# Reading an antibody interface with Nse1, edit by edit

The starting design is an antibody Fv that sits across helices, strands and loops of *Schizosaccharomyces pombe* Nse1 (non-structural maintenance of chromosomes element 1). Nothing here has been assayed: the structures and all effects on binding are a model's predictions.

Target: MEKERQDGLSDKHKFILQYIMCRTAGVDNEQVRELVQEQYGETATVEDVINELNNSLHNFDFKIKRVQDQLDGRLTLHFQNLSGDPVSQMATPYPPVQIELMRKIIEWIMKCDDYQYSLTTLQIQKLSRKEMGLAPSVIESHLHTFERDGWLRQREGIWTFTNHALAELDAYLHNEYESNLYECNACREIVIAGYVCDCGYCLHVYCCKHLAHVNCINCNTPWANATVIGRW

Starting design: VH: QVQLQQSGPRLVRPSQTLSLTCAISGDSVSDDSVAWSWIRQSPSRGLEWLGRTYYRYKWYDDYAVSVKSRITVNPDTSRNQFTLQLNSVTPEDTALYYCARDQGIAAAFLYYFDYWGQGTLVTVSS VL: QSALTQPASVSGSPGQSITISCTGTSSDVGGYDFVSWYQQHPDKAPKVLLYEVSNRPSGVSSRFSGSKSGNTASLTISGLQAEDQADYHCSSYTTSDTYVFGGGTKLTVL

Computed backbone of the complex, before any changes:
Amino acid sequence: MEKERQDGLSDKHKFILQYIMCRTAGVDNEQVRELVQEQYGETATVEDVINELNNSLHNFDFKIKRVQDQLDGRLTLHFQNLSGDPVSQMATPYPPVQIELMRKIIEWIMKCDDYQYSLTTLQIQKLSRKEMGLAPSVIESHLHTFERDGWLRQREGIWTFTNHALAELDAYLHNEYESNLYECNACREIVIAGYVCDCGYCLHVYCCKHLAHVNCINCNTPWANATVIGRW
Amino acid sequence: QVQLQQSGPRLVRPSQTLSLTCAISGDSVSDDSVAWSWIRQSPSRGLEWLGRTYYRYKWYDDYAVSVKSRITVNPDTSRNQFTLQLNSVTPEDTALYYCARDQGIAAAFLYYFDYWGQGTLVTVSS
Amino acid sequence: QSALTQPASVSGSPGQSITISCTGTSSDVGGYDFVSWYQQHPDKAPKVLLYEVSNRPSGVSSRFSGSKSGNTASLTISGLQAEDQADYHCSSYTTSDTYVFGGGTKLTVL
Repeated sequence: MEKERQDGLSDKHKFILQYIMCRTAGVDNEQVRELVQEQYGETATVEDVINELNNSLHNFDFKIKRVQDQLDGRLTLHFQNLSGDPVSQMATPYPPVQIELMRKIIEWIMKCDDYQYSLTTLQIQKLSRKEMGLAPSVIESHLHTFERDGWLRQREGIWTFTNHALAELDAYLHNEYESNLYECNACREIVIAGYVCDCGYCLHVYCCKHLAHVNCINCNTPWANATVIGRW
Repeated sequence: QVQLQQSGPRLVRPSQTLSLTCAISGDSVSDDSVAWSWIRQSPSRGLEWLGRTYYRYKWYDDYAVSVKSRITVNPDTSRNQFTLQLNSVTPEDTALYYCARDQGIAAAFLYYFDYWGQGTLVTVSS
Repeated sequence: QSALTQPASVSGSPGQSITISCTGTSSDVGGYDFVSWYQQHPDKAPKVLLYEVSNRPSGVSSRFSGSKSGNTASLTISGLQAEDQADYHCSSYTTSDTYVFGGGTKLTVL
């Protein structure tokens, strides 16, 4: 191992940290694994390097979080700021009206009917006109900005949180939307794409597929009969 | 490297509280990617998981049903350690006690114990 | 008394392969792939050998392998060495958010 500097981090650790920090929407765990192996050798693990970085970062209210995609299980690494108001930090470069719109979109997603945890462009336009007086063209511009900056994603006009947004908002969503929130029984992360059984047992789409069972392990009811969470 | 160092008394009288400490180096007790467990071992029951504490957006605890009414696992962030308290002990609580880092909170389905303390043999007798 | 059933002992000669079984229920070994195996030498803490049935953590020899069929998981040690003489424990996570362990298997290397 390269000798540690006085600040507790080697030059190789700082290189890995900078690589992750520069990719605010997250970075593929496998890309970081390749870099770790290039810098430290083929037996080095991402887990050890990230653990060492996080030990140093914790003193400054930062961390690197590994996030599993709820649909395909792909792991990404995300640099987080743990201090302050997560919504304000997500929206720091935005004017006040865009910050307020982000707060409203979070609310509207979390309080969706029928477990959808997503909104169409039209739904956002209607709600923002009703609650904020904003024109539809203004909303389309703001949504494009939120998508570009990695806070929201969409498919065919259906908008929801990115993995980066879920990581940044984790504490906020638990504190403000506890009664609207589902957590996966397999991995303990918030569910916006998954299944909930009548017995309350809840899984991400990927976690359900990974467990490879036709029926809920808790009550033996078929997963085919479970309530679908999210639109995916 | 993560190391877990145990301390605590080796002899406890029946009806008293068993209290053990596990000091952590190379990781934080508030690391929200892991949990911190207590496991004990006896000839009659083998290894037995007792409970854990872990941090996410707040502190959580999980306890085995067999000890739930008597157990507390507490983190101490200022000393970077966690403790086991087991109330109202009987001779059946005589065992070798281990603390361990529990991977069961991580998103990657890692339900195993990767680092263990050295063990503390606790005898409960009068 | 243990939730998972293991043979009390197994033995083998150096260079041979041995297999240790771990049988549970549909609520643990059969229901999930969250089976792990631990090696424990005398007066030492357990050390993880396998997780998720067959995955080896960094630093564990490829001589250790795992499999599962139905409610039974298996640990196989190939190319048996004197240092493999130890106790072996299986563990599974359950649908009740608990861990259960087998009773342990003493491996003797002849």

Numbering is sequential along each chain. Antibody residues are marked heavy or light, and unmarked residues belong to the target.

Heavy CDR-H1 reaches N55 and K63, while heavy R56 in CDR-H2 forms salt bridges with D170 and E189. In CDR-H3, heavy F109 rests against Y206, C207 and H210. The light chain covers L211 and I217, and light D97 pairs with R188. This design is the current lead until a mutant beats it.

## Around R188 and the light-chain contacts

The first mutant combines heavy R56->Y with light D97->Y and is predicted to destabilize the complex severely. Neutral rings replace the charged partners of D170, E189 and R188. The model cannot place this antibody reliably, so the new contacts are unknown and neither edit can be singled out.

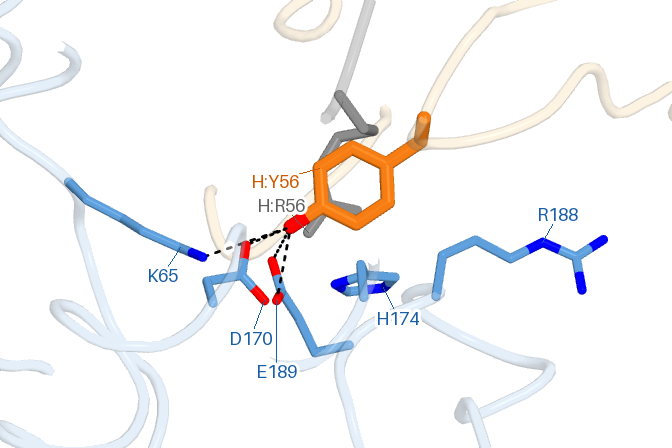
Heavy R56->Y near K65, D170, R188 and E189, with the old side chain gray, the new one orange and target residues blue. Throughout, dashed lines are the polar contacts of just the one model drawn; the discussion ignores those that don't recur across predictions.

With heavy R56->W, heavy Y111->R and light T95->W, the design comes out far behind in the prediction. In the current lead, heavy Y111 hydrogen-bonds to the A186 backbone and light T95 touches I217. No dependable pose emerges for the mutant. Both mutants so far put a ring at heavy 56, which makes that change a suspect.

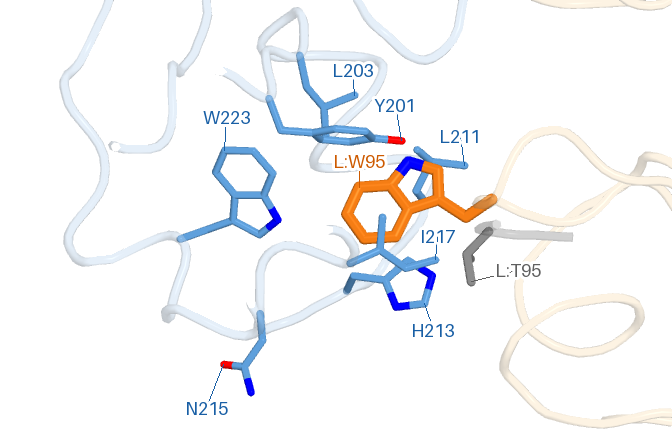
Light T95->W near Y201, L211 and I217, with the old binder laid onto the new pose.

Light F34->Y, light Y93->W and light D97->S together are predicted to destabilize the complex. Originally, light F34 lies against L211, light Y93 grazes R188, and light D97 forms its salt bridge. The mutant's placement is again uncertain, so contacts cannot explain the loss.

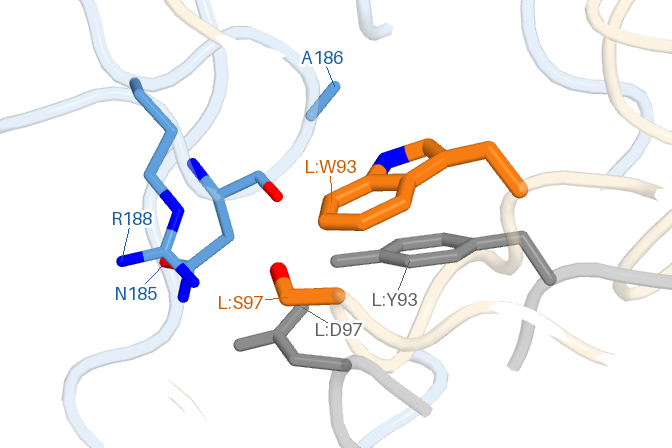
Light D97->S and light Y93->W beside N185, A186 and R188.

## The R66 strand, the D170 patch and L211

A mutant carrying heavy A108->Y, light D33->N and light D97->S comes out ahead in the prediction and becomes the current lead. Heavy A108 only brushes Q68, whereas tyrosine lies against R66 and L75 and hydrogen-bonds to the R66 backbone. A ring with a hydroxyl suits a strand offering both nonpolar surface and free backbone groups.

Light 33 makes no lasting contact either way, and light S97 gives up the R188 salt bridge. The pose also shifts, bringing heavy Y60 onto R188 and ending the close approach of that arginine to heavy R52. The new tyrosine plausibly helps, but its share is not isolated.

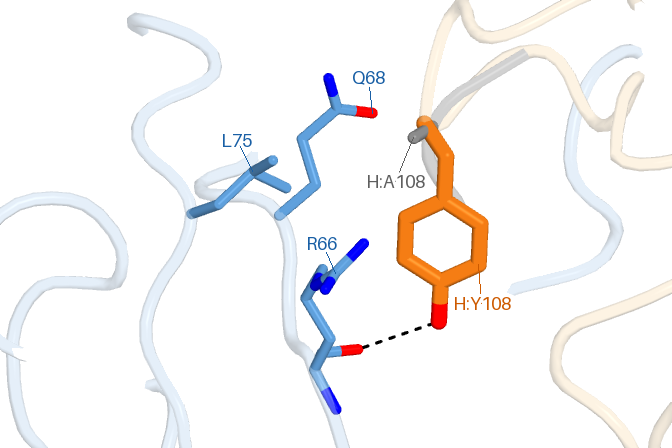
Heavy A108->Y with R66, Q68 and L75.

Heavy Y57->S, heavy A107->Q and heavy Y112->H are predicted to destabilize the complex. The serine trades a hydrogen bond to N175 for bonds to D170 and H174. The glutamine leaves Q68 for R66, V67 and E189, and the histidine hardly reaches E47. As the pose moves, heavy F109 loses H210. The new polar contacts may not repay the lost packing.

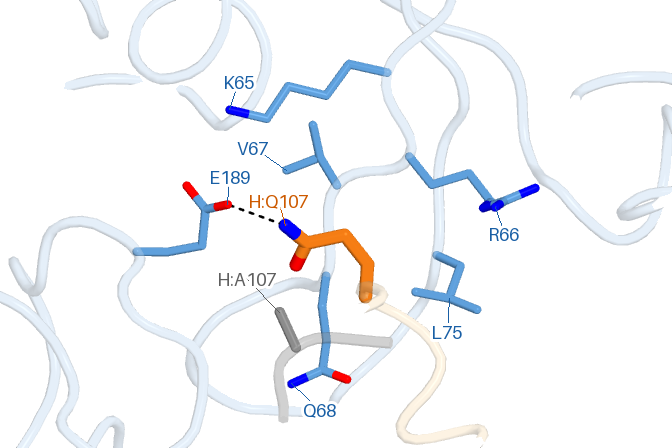
Heavy A107->Q near R66, V67, Q68 and E189, with the old binder superposed on the new pose.

Pairing light Y32->F with light S58->N probably leaves the design behind in the prediction. The phenylalanine keeps L211 and adds H210, and the asparagine bonds to the backbone of T43, which serine only skims. Heavy A107 loses its packing against Q68, but CDR-H1 gains contacts, so there is no clear structural explanation.

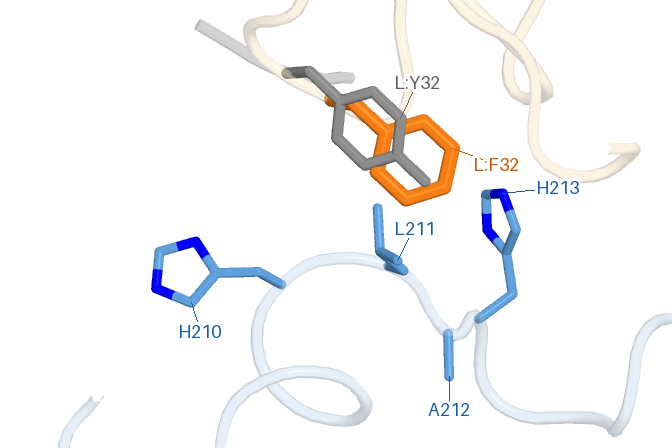
Light Y32->F alongside H210, L211 and H213.

The combination of heavy Y57->S, heavy Y108->A and light S97->D comes out behind in the prediction. Heavy S57 again bonds to D170 and H174, but alanine gives up the tyrosine's hold on R66 and L75. The restored light D97 does not recover its R188 salt bridge. Putting a residue back need not restore its contacts.

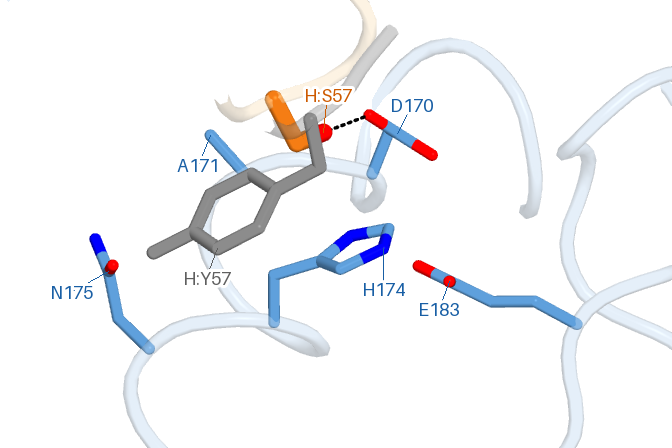
Heavy Y57->S facing D170, H174 and N175.

Heavy Y108->A, this time with light F34->Y and light Y93->W, is predicted to destabilize the complex. The alanine has little purchase on the strands, light Y34 moves from L211 to H210, and light W93 finds no steady partner. In the shifted pose, heavy F109 exchanges Y206 and H210 for C187. Lost packing at several sites may account for the result.

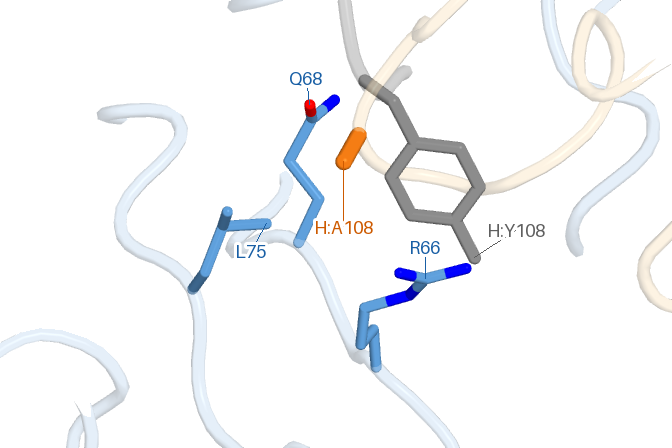
Heavy Y108->A next to R66, Q68 and L75.

With heavy Y57->R, heavy A106->D and heavy Y108->A, the prediction is about level, and the current lead stays. The pose shifts, and the arginine keeps H174 while forming salt bridges with D170, E183 and E189, although it also nears the positive K65. Heavy 106, previously unengaged, now pairs with R66. These charge pairs may offset the loss of heavy Y108's contacts.

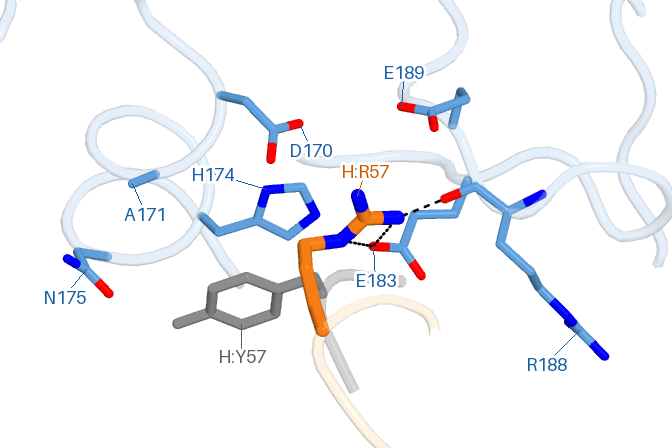
Heavy Y57->R among D170, H174, E183 and E189.

## From the E47–H58 helix across to H213

Heavy S28->R, heavy V34->Y, heavy Y57->S and heavy Y108->A are together predicted to stabilize the complex, and all four pass into the current lead. Two previously idle CDR-H1 positions now reach the helix: heavy R28 lies against H58, and heavy Y34 just reaches E47. The heavy G26 backbone gains hydrogen bonds to N51 and N55. Heavy S57 bonds to D170 in place of N175, while heavy A108 makes only glancing contact.

The edits at heavy 57 and 108 also appear together in an earlier mutant that falls behind, which points toward the CDR-H1 pair as the source of the gain. That comparison is imperfect, because light 97 differs too.

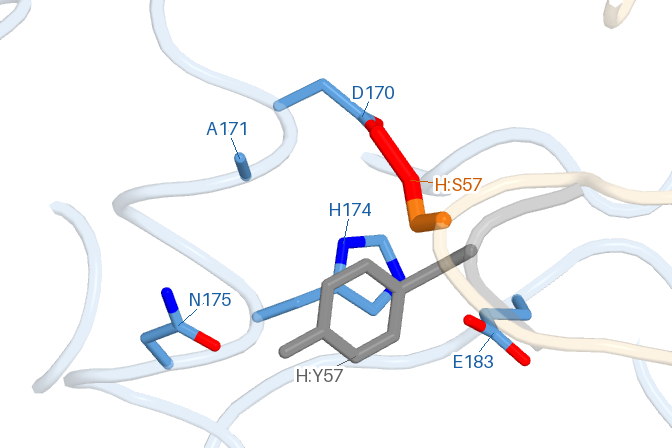
Heavy Y57->S with D170, A171, H174 and N175.

On its own, light Y32->M leaves the predicted stability essentially unchanged and is not kept. The tyrosine lies against L211 and H213 and hydrogen-bonds to the latter, whereas methionine only grazes them. Either those contacts contribute little, or adjustments such as a new bond from light E52 to H210 compensate.

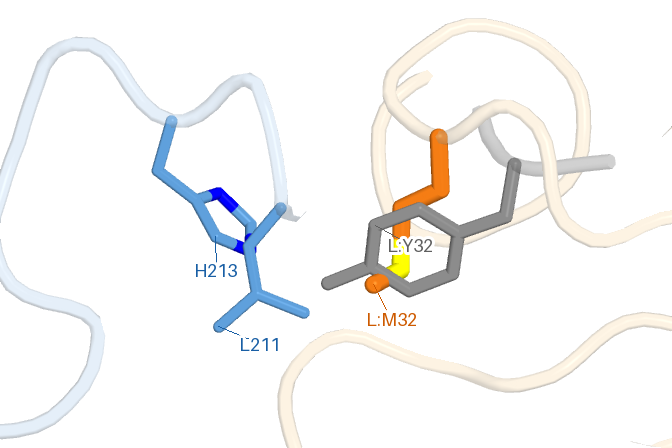
Light Y32->M beside L211 and H213.

The single edit heavy S33->Y comes out ahead in the prediction and joins the current lead. Serine has no lasting contact, but tyrosine reaches R66, and heavy I105 also settles against C187. Here the credit belongs to one edit. The likely reason is that a broad ring fits well against arginine's long chain and flat charged end.

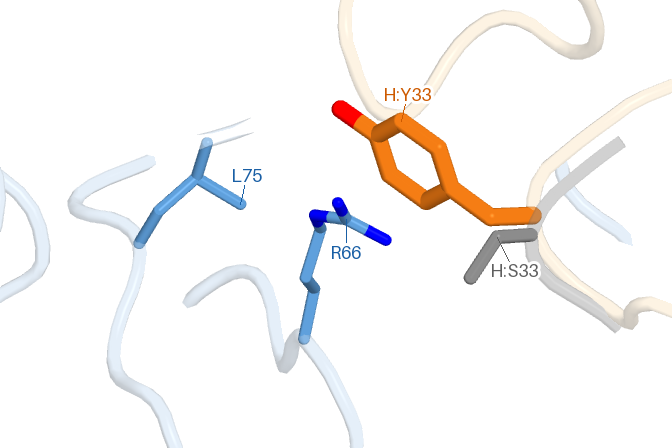
Heavy S33->Y near R66 and L75.

## The acidic sites at D170, E183 and E47

Heavy S57->R comes out about even in the prediction, so serine stays. Where serine hydrogen-bonds to D170, arginine forms salt bridges with D170 and E183 and bonds to H174 and the R188 backbone. However, it sits close to K65, heavy Y60 loses its bond to E183, and heavy D32 loses a bridge to K65. The gains and costs appear to cancel.

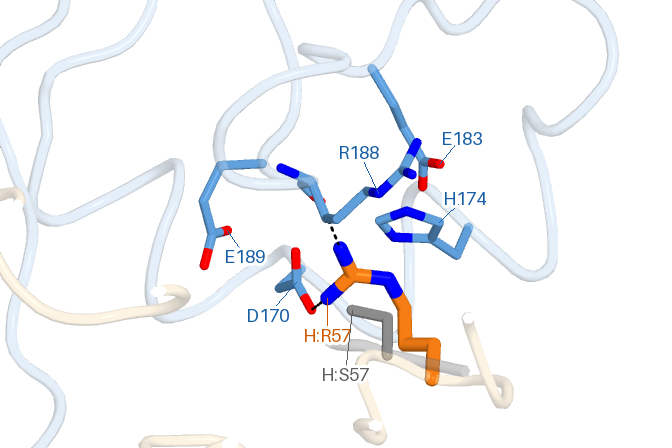
Heavy S57->R amid D170, H174, E183 and R188.

Heavy Q103->R with heavy A107->P is predicted to stabilize the complex, and both edits are carried forward. The glutamine has no steady partner, while arginine forms a salt bridge with E47. Heavy Y33 and heavy Y34 also engage that glutamate. Proline keeps alanine's contact with Q68, adds L75, and may stiffen the loop. Either edit, or both, could supply the gain.

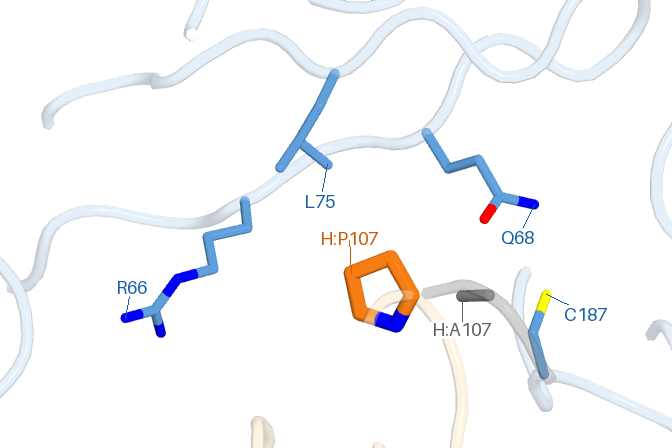
Heavy A107->P with R66, Q68, L75 and C187.

The mutant with heavy Y60->K and heavy R103->H falls far behind in the prediction. Lysine turns the hydrogen bond to E183 into a salt bridge but loses the ring's packing against R188. Histidine, shorter than arginine and mostly neutral, lets go of E47. Heavy Y34 loses its E47 bond too, and heavy R56 and heavy P107 lose packing. Disturbing two patches at once may explain the size of the drop.

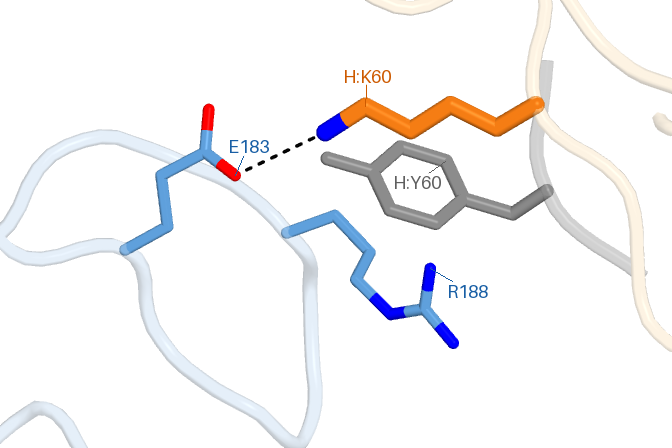
Heavy Y60->K beside E183 and R188.

## The whole interface

The best design carries heavy S28->R, S33->Y, V34->Y, Y57->S, Q103->R and A107->P, plus light D33->N and D97->S. It comes out far ahead of the start in the prediction, and the model places its interface with confidence.

Final design: VH: QVQLQQSGPRLVRPSQTLSLTCAISGDRVSDDYYAWSWIRQSPSRGLEWLGRTYYRSKWYDDYAVSVKSRITVNPDTSRNQFTLQLNSVTPEDTALYYCARDRGIAPAFLYYFDYWGQGTLVTVSS VL: QSALTQPASVSGSPGQSITISCTGTSSDVGGYNFVSWYQQHPDKAPKVLLYEVSNRPSGVSSRFSGSKSGNTASLTISGLQAEDQADYHCSSYTTSSTYVFGGGTKLTVL

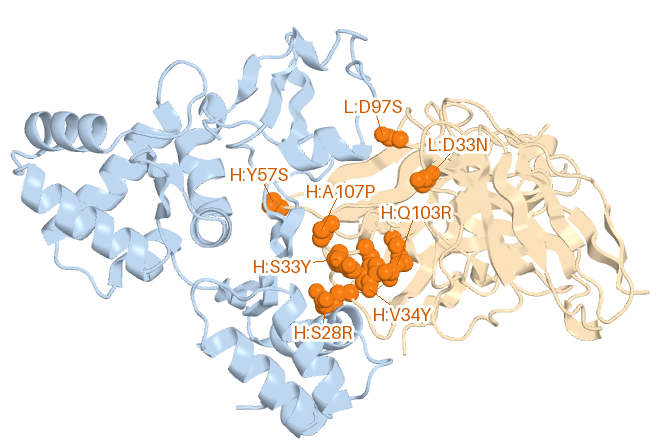
The final complex, with the target pale blue, the binder pale orange and side chains that differ from the start as orange spheres.

The predictions favor an interface carried mainly by the heavy chain. Along the E47–H58 helix, they favor a long positive side chain at heavy 103 and tyrosine at heavy 34 for E47, with heavy R28 and the heavy G26 backbone covering N51 through H58. On the strands, they favor an aromatic ring at heavy 33 against R66, the only gain traced to a single edit, and a compact proline at heavy 107 against Q68 and L75. Tyrosine at heavy 108 also fits there but is dispensable.

Around D170, E183 and R188, the favored set is arginine at heavy 56, tyrosine at heavy 60 and a hydrogen-bond donor at heavy 57, where serine suffices. Heavy F109 and light F34 supply nonpolar contacts with C207 and L211, while the light Y32 ring and the light D97 salt bridge are optional.

The changes to avoid, though seen only alongside other edits, are rings at heavy 56, lysine at heavy 60 with histidine at heavy 103, and tyrosine at light 34 with tryptophan at light 93. Extra salt bridges do not guarantee a predicted gain on this surface of mixed charge, especially when they displace existing contacts.